# Tuning a minibinder against a PRC-barrel protein

The target was a PRC-barrel domain-containing protein from Rhodobacterales, possibly a single domain of it. Its binding site was a strongly acidic surface of strands and loops.

Target sequence: MKKLMIAAMFAPLAGMAFAQTADISSYTELDDVRVIGSDGQRIGEIEEVLIDSTGMPAALVVEVEDGFLDLGDKEVVITMDALTWENGHYTTTMTPDEMNALPVWDD

Starting minibinder, 92 residues: SESFKVRLKWAIRRFLRKQKQFLKKDRKELMRFAAQYIKDNRAFFDDEGKKVEAIRALRRYLDENIGKFSPVVQRIARLVMGFLEELAREAQ

Predicted structure:
């Protein structure tokens, strides 16, 4: 997965960075967005976005449906490259075994 | 589409997710208690014709058992009871 570009503000662009202009009417709040497994079941919902050391979004904290994973009602960390955005939610092809190996988010 | 019991559990989880004034462990304690009642009564909660009765039965169950919780979790339970009554009124 490509990191989001930090505006690419290296030497030649330092003084010429543009403020992002965006049509925010197309934006969706990330909170409560569903995560759907390959079988179409809701496996969880987004609780939080995690940023990397450069300040860029890198992973999502997912609250998992109780009884879906061996770990019960844990929150797990899924990197952005394991998720596909479609139809207003995320999908993943991760298996339950792969999901059980994900880091647990301890906040 | 998802069953009513699944939709109800996620409605409660979303409500609790927003109650950031409480520790996650205390919010999860209340959620587990509610989810266990739904699980123990799944036929009732899967009956689309009885959504209002099911929501209010869960609310009553929380009220009847509120003394089992710590004071903090009692406060969370009372908030969830109010949310459940709002859901029931909307479903009528």
């Amino acid at each position: 997965m490509k990191k989001l570009m930090i505006a690419a503000m290296f030497a030649p662009l330092a003084g010429m960075a543009f403020a992002q202009t965006a049509d925010i009417s197309s934006y969706t709040e990330l909170d409560d967005v569903r995560v759907i497994g390959s079988d179409g079941q809701r496996i969880g919902e987004i609780e939080e976005v995690l940023i990397d050391s450069t300040g860029m979004p890198a992973a999502l904290v997912v609250e998992v449906e109780d009884g879906f994973l061996d770990l019960g009602d844990k929150e797990v960390v899924i990197t952005m490259d394991a998720l596909t955005w479609e139809n207003g939610h995320y999908t993943t092809t991760m298996t339950p075994d792969e999901m059980n190996a994900l880091p647990v988010w301890d906040d | 589409s998802e069953s009513f019991k699944v939709r109800l559990k996620w409605a409660i989880r979303r409500f609790l997710r927003k109650q950031k004034q409480f520790l996650k462990k205390d919010r999860k304690e209340l959620m587990r208690f509610a989810a266990q009642y739904i699980k123990d009564n799944r036929a009732f909660f899967d009956d689309e014709g009885k959504k209002v009765e099911a929501i209010r039965a869960l609310r009553r169950y929380l009220d009847e058992n509120i003394g089992k919780f710590s004071p903090v979790v009692q406060r969370i339970a009372r908030l969830v009871m109010g949310f459940l009554e709002e859901l029931a009124r909307e479903a009528q």

Helix 1 of the binder faced target D32, E45, E63 and E65, while helix 2 reached toward target E47, D73 and E75. Each variant was built on, and compared with, the best design so far, called the template. All structures and binding effects came from computer models of the interface, and none was measured.

## 1. R17I and K24E

R17I with K24E was predicted to be highly unfavorable for binding. In helix 1, binder R17 had formed salt bridges with target D32, E45 and E63; in helix 2, K24 had paired with target E47 and D107. The variant could not be placed reliably, probably because it removed two positive charges and brought an acid toward acids.

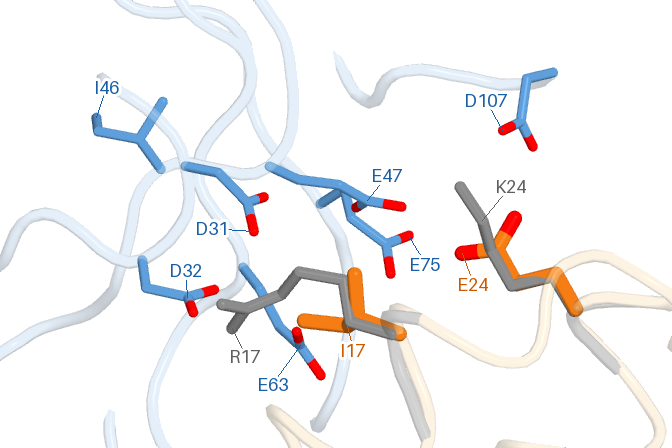
R17I and K24E overlaid on the template's pose near target D32, E47, E63 and D107, with old side chains gray, new ones orange and target residues blue. The close-ups each come from a single predicted structure, whose polar contacts are dashed; the text follows the consensus of the predictions, so the two can differ.

## 2. E2G and R17M

The E2G/R17M form was expected to grip the target far less tightly. Binder E2, in a loop, had paired with target R34 and R42. Glycine has no side chain, and methionine offers arginine's reach without its charge, so neither could preserve the salt bridges. No dependable pose emerged.

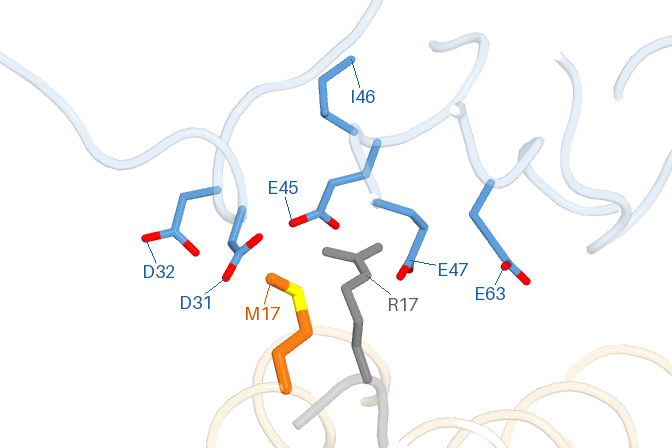
R17M near target D32, E45 and E63.

## 3. R13Y and R32Q

After R13Y and R32Q, the binder showed a large predicted loss in affinity. Binder R13 in helix 1 had bridged to target E65 and D66, and R32 in helix 2 to target D73. Neutralizing both may explain why the model found no convincing complex.

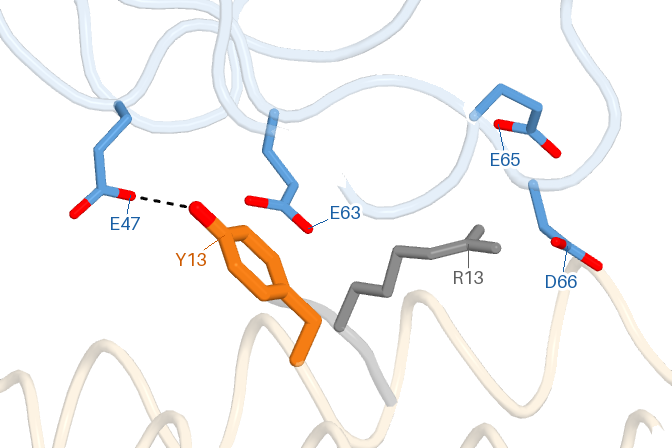
R13Y near target E63, E65 and D66.

## 4. K18R and R32Y

K18R with R32Y was computed to be favorable for binding. In helix 1, R18 kept the lysine's salt bridge to target D32 but not to D31. Binder Y32 traded a salt bridge with target D73 for a hydrogen bond to its backbone and packing against target G72, whose lack of a side chain can leave room for a ring.

Elsewhere, binder Q36 gained contact with target L71, while W10 lost its hold on target V64 and its hydrogen bond to E65. Neither substitution could be credited alone, and both entered the template.

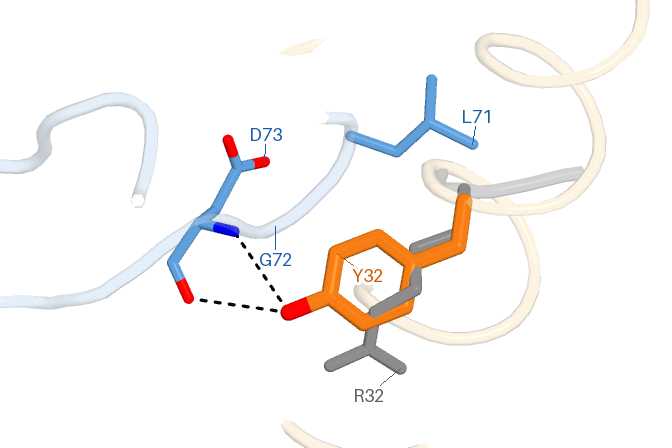
R32Y beside target L71, G72 and D73.

## 5. W10Y and R13N

The W10Y/R13N form was predicted to hold the target much more weakly, and its position was uncertain. Binder W10, in helix 1, had lain across target R42, G44 and E45, while R13 now bridged to target E65 and D73. A smaller ring and a short, neutral amide probably replaced neither interaction.

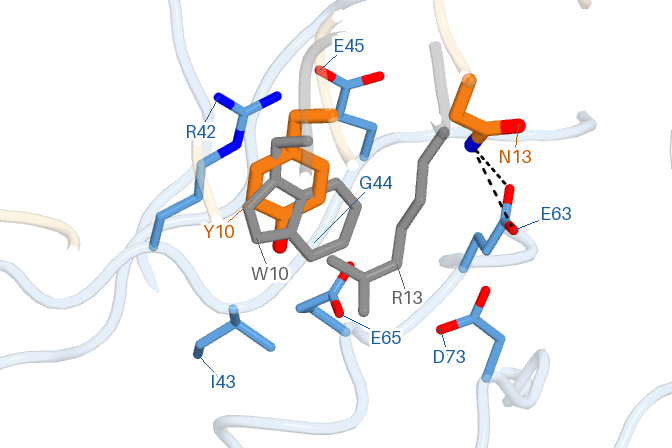
W10Y and R13N near target R42, G44, E45, E65 and D73.

## 6. E2D and M31F

E2D and M31F brought a steep drop in modelled affinity, with no trustworthy pose. Binder E2 had packed and paired with target R42, whereas M31 in helix 2 only grazed target D73. Aspartate keeps the charge with less reach, and phenylalanine adds bulk, but the contacts did not clearly explain so large an effect.

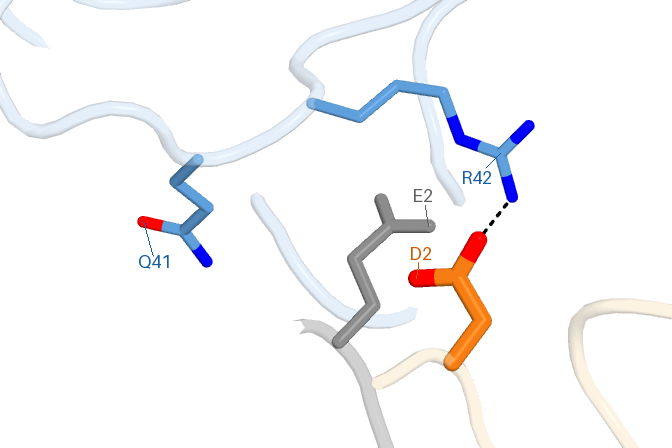
E2D beside target Q41 and R42.

## 7. E2G and W10R

E2G with W10R was predicted to be strongly unfavorable, leaving the complex unresolved. Both original side chains had touched target R42. The variant removed its acidic partner and put a like charge nearby, a plausible liability even on a mostly acidic target.

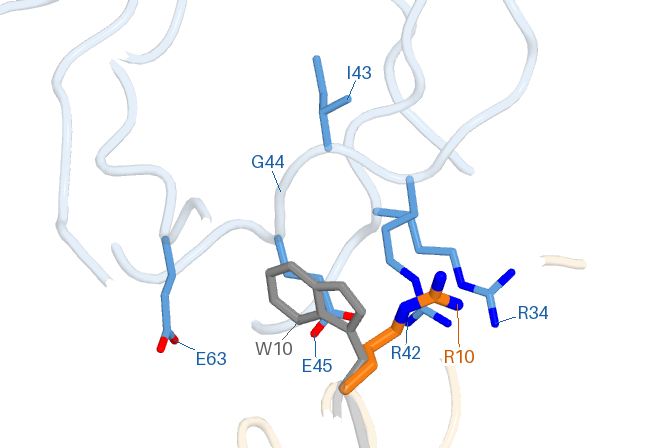
W10R overlaid on the template's pose near target R42, G44 and E45.

## 8. L23K and Y32R

The L23K/Y32R form was expected to grip far more loosely and could not be docked with confidence. Y32R removed the ring lying against target G72, although the starting design had accommodated arginine there. Binder L23, in a loop, had no consistent target contact, so lysine may have disturbed the binder's own fold.

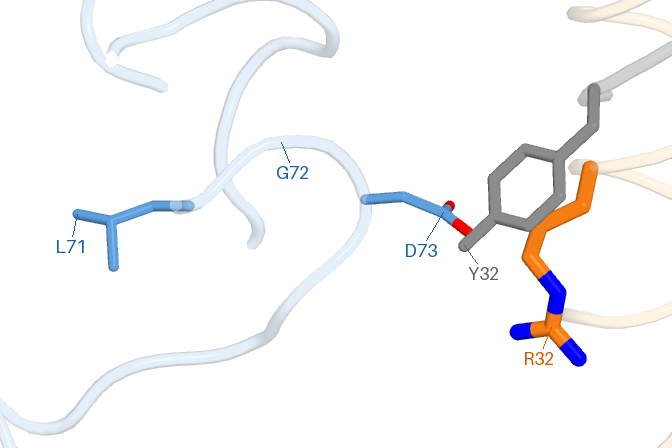
Y32R beside target L71, G72 and D73.

## 9. K24A and M31I

After K24A and M31I, predicted affinity fell below the template's. Binder A24 lost the salt bridges to target E47 and D107 and made no lasting contact in return. I31, like the methionine, merely brushed target D73. The unreplaced contacts at position 24 were the likelier cause, though this was not isolated.

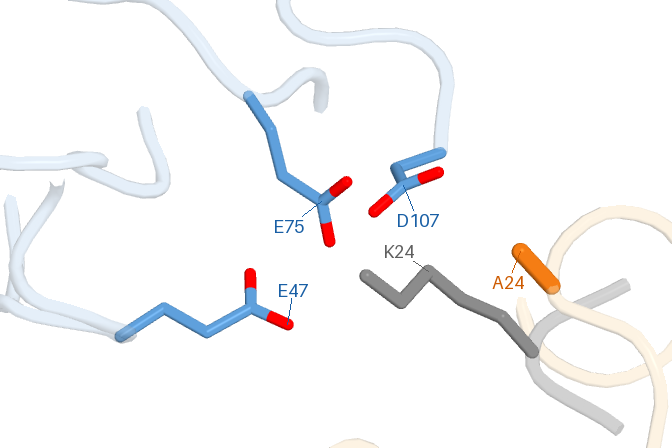
K24A near target E47, E75 and D107.

## 10. W10Y and R13A

W10Y with R13A was computed to be very unfavorable, and no reliable arrangement was found. Alanine could not reach target E65 and D73 as binder R13 had, and tyrosine offered less surface over target G44. As in variant 5, the two effects could not be separated.

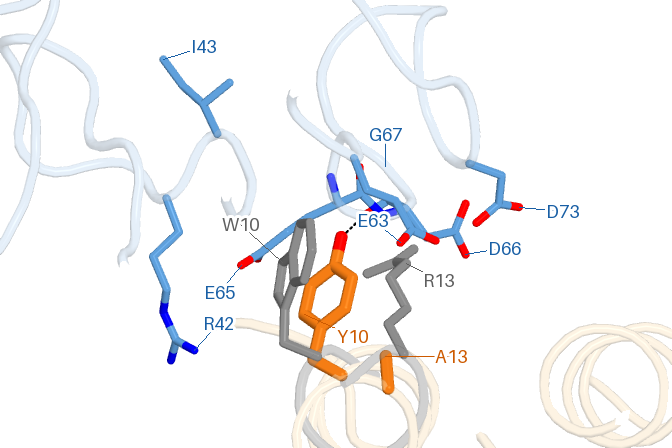
W10Y and R13A near target R42, E63, E65 and D73.

## 11. K24N and Q36M

The K24N/Q36M form was predicted to grip the target more tightly. Binder N24 gave up the salt bridges to target E47 and D107 but, unlike alanine, formed a hydrogen bond to target E75. In helix 2, M36 kept the glutamine's contact with target L71, and its nonpolar side chain plausibly suited leucine better. Binder K28 also gained salt bridges to target E63 and D73. The pair was carried forward.

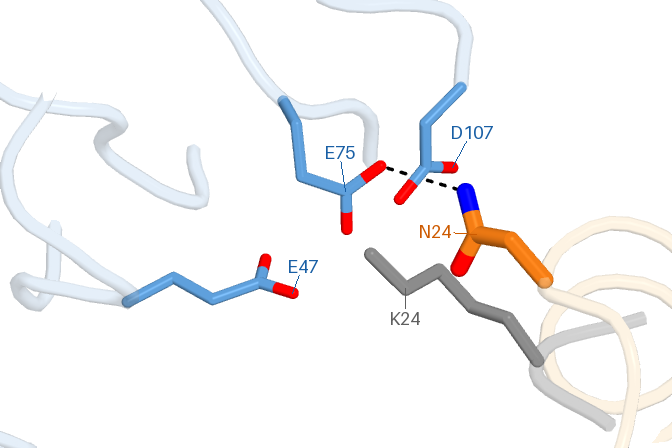
K24N near target E47, E75 and D107.

## 12. E2L and R27K

Following E2L and R27K, expected affinity fell sharply and the pose became uncertain. Leucine could not reproduce the salt bridge from binder E2 to target R42. R27K, in helix 2, was a conservative change at a position without steady target contact, making E2L the stronger suspect.

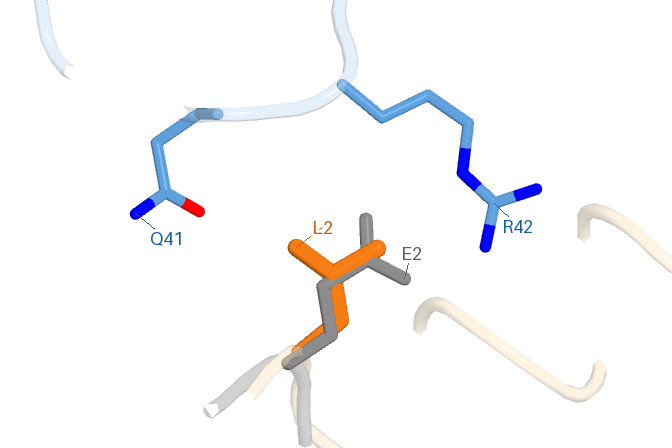
E2L overlaid on the template's pose beside target Q41 and R42.

## 13. W10F and R14P

W10F with R14P was predicted to be highly unfavorable, with no credible complex. Binder R14 had packed against target D32 and bridged to E45, despite lying near the like charge of target R42. Proline removed that charge and may have distorted helix 1, obscuring any effect of the smaller ring at position 10.

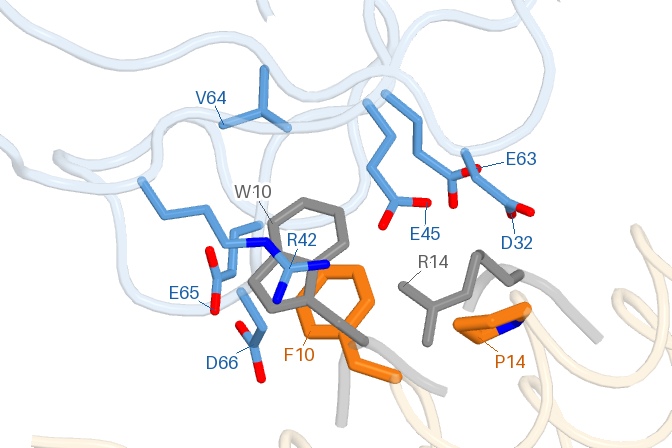
W10F and R14P near target D32, R42 and E45.

## 14. R13Y and Y32H

The R13Y/Y32H form had a far weaker modelled grip and no settled pose. Binder R13 had bridged to target E65 and D73, while Y32 by now rested on target L71. Tyrosine lacks arginine's charge, and the smaller, more polar histidine was probably a poorer partner for leucine.

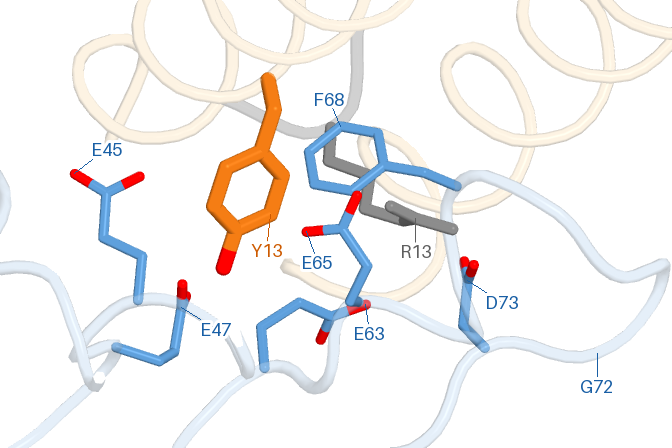
R13Y near target E63, E65 and D73.

## 15. W10N and R17Y

After W10N and R17Y, the binder showed a large predicted loss in affinity and could not be positioned reliably. The variant removed both the broad ring over target R42, G44 and E45 and the charge engaging target D32, E45 and E63. Either loss could have been responsible.

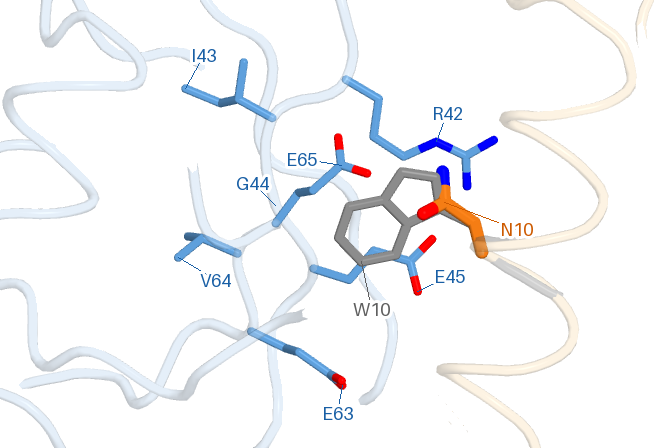
W10N overlaid on the template's pose near target R42, G44 and E45.

## 16. E2R and R18Q

E2R with R18Q was computed to be strongly unfavorable, and its binding mode remained undefined. Charge reversal at binder position 2 would be expected to repel target R42, while neutral Q18 could not keep the salt bridge to target D32.

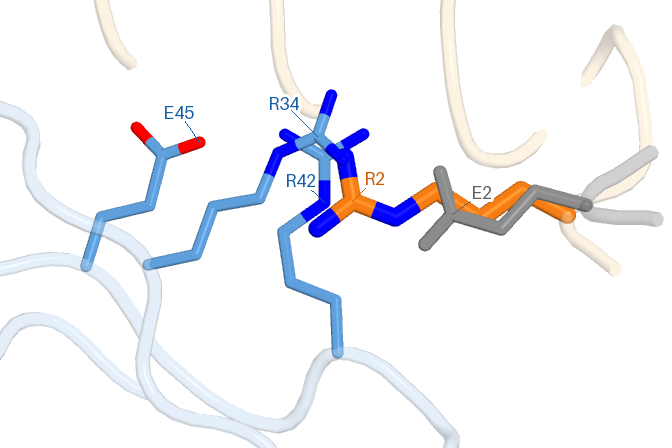
E2R overlaid on the template's pose near target R34, R42 and E45.

## 17. N24K and K39F

The N24K/K39F form was predicted to hold the target more tightly. The restored binder K24 exchanged the hydrogen bond to target E75 for a salt bridge with E47 and packing against D107. In helix 2, K39 had touched target L71 and hydrogen-bonded to the backbone of L69; F39 instead packed against both leucines. Binder K28 lost its bridge to target E63.

Better hydrophobic packing plausibly contributed, although the substitutions were not tested separately. Both were kept.

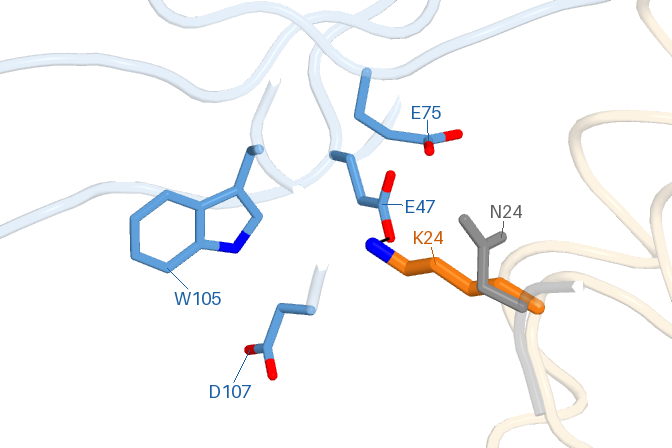
N24K near target E47, E75 and D107.

## What the target wants from a binder

Variant 17 was the best design overall. It carried K18R, R32Y, Q36M and K39F, had a confidently modelled interface, and was predicted to bind far better than the start.

Final sequence: SESFKVRLKWAIRRFLRRQKQFLKKDRKELMYFAAMYIFDNRAFFDDEGKKVEAIRALRRYLDENIGKFSPVVQRIARLVMGFLEELAREAQ

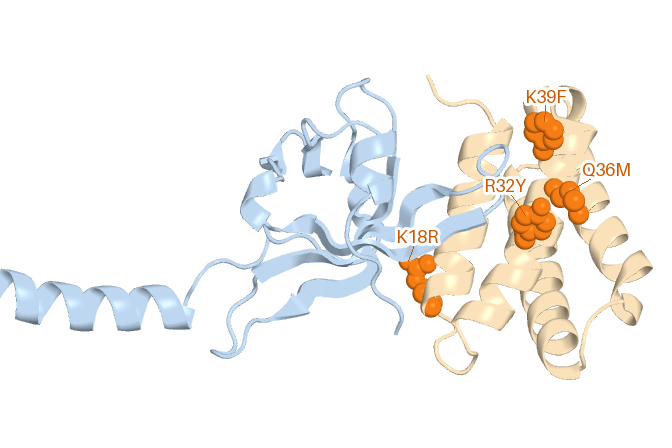
The final complex, with the target pale blue, the binder pale orange and side chains that differ from the start as orange spheres.

The predictions favored long, positive side chains along helix 1: binder R13 against target E65 and D73, R14 against E45, R17 among D32, E45 and E63, and R18 against D32. Binder K9, K20 and K28 added further salt bridges. Position 24 accommodated lysine or asparagine, each reaching a target acid.

Around target R42, the predictions favored glutamate at binder position 2 and tryptophan at 10. The target's L69 and L71 loop appeared to suit aromatic or nonpolar groups on helix 2, namely Y32, A35 and F39. M36 also touched that loop when introduced, though it was not among the final contacts.

Every variant replacing binder E2, W10, R13 or R17 fared far worse, although substitutions always came in pairs. The predictions therefore argued against neutralizing the central arginines, shrinking the tryptophan, placing positive charge directly against target R42, or putting proline in helix 1.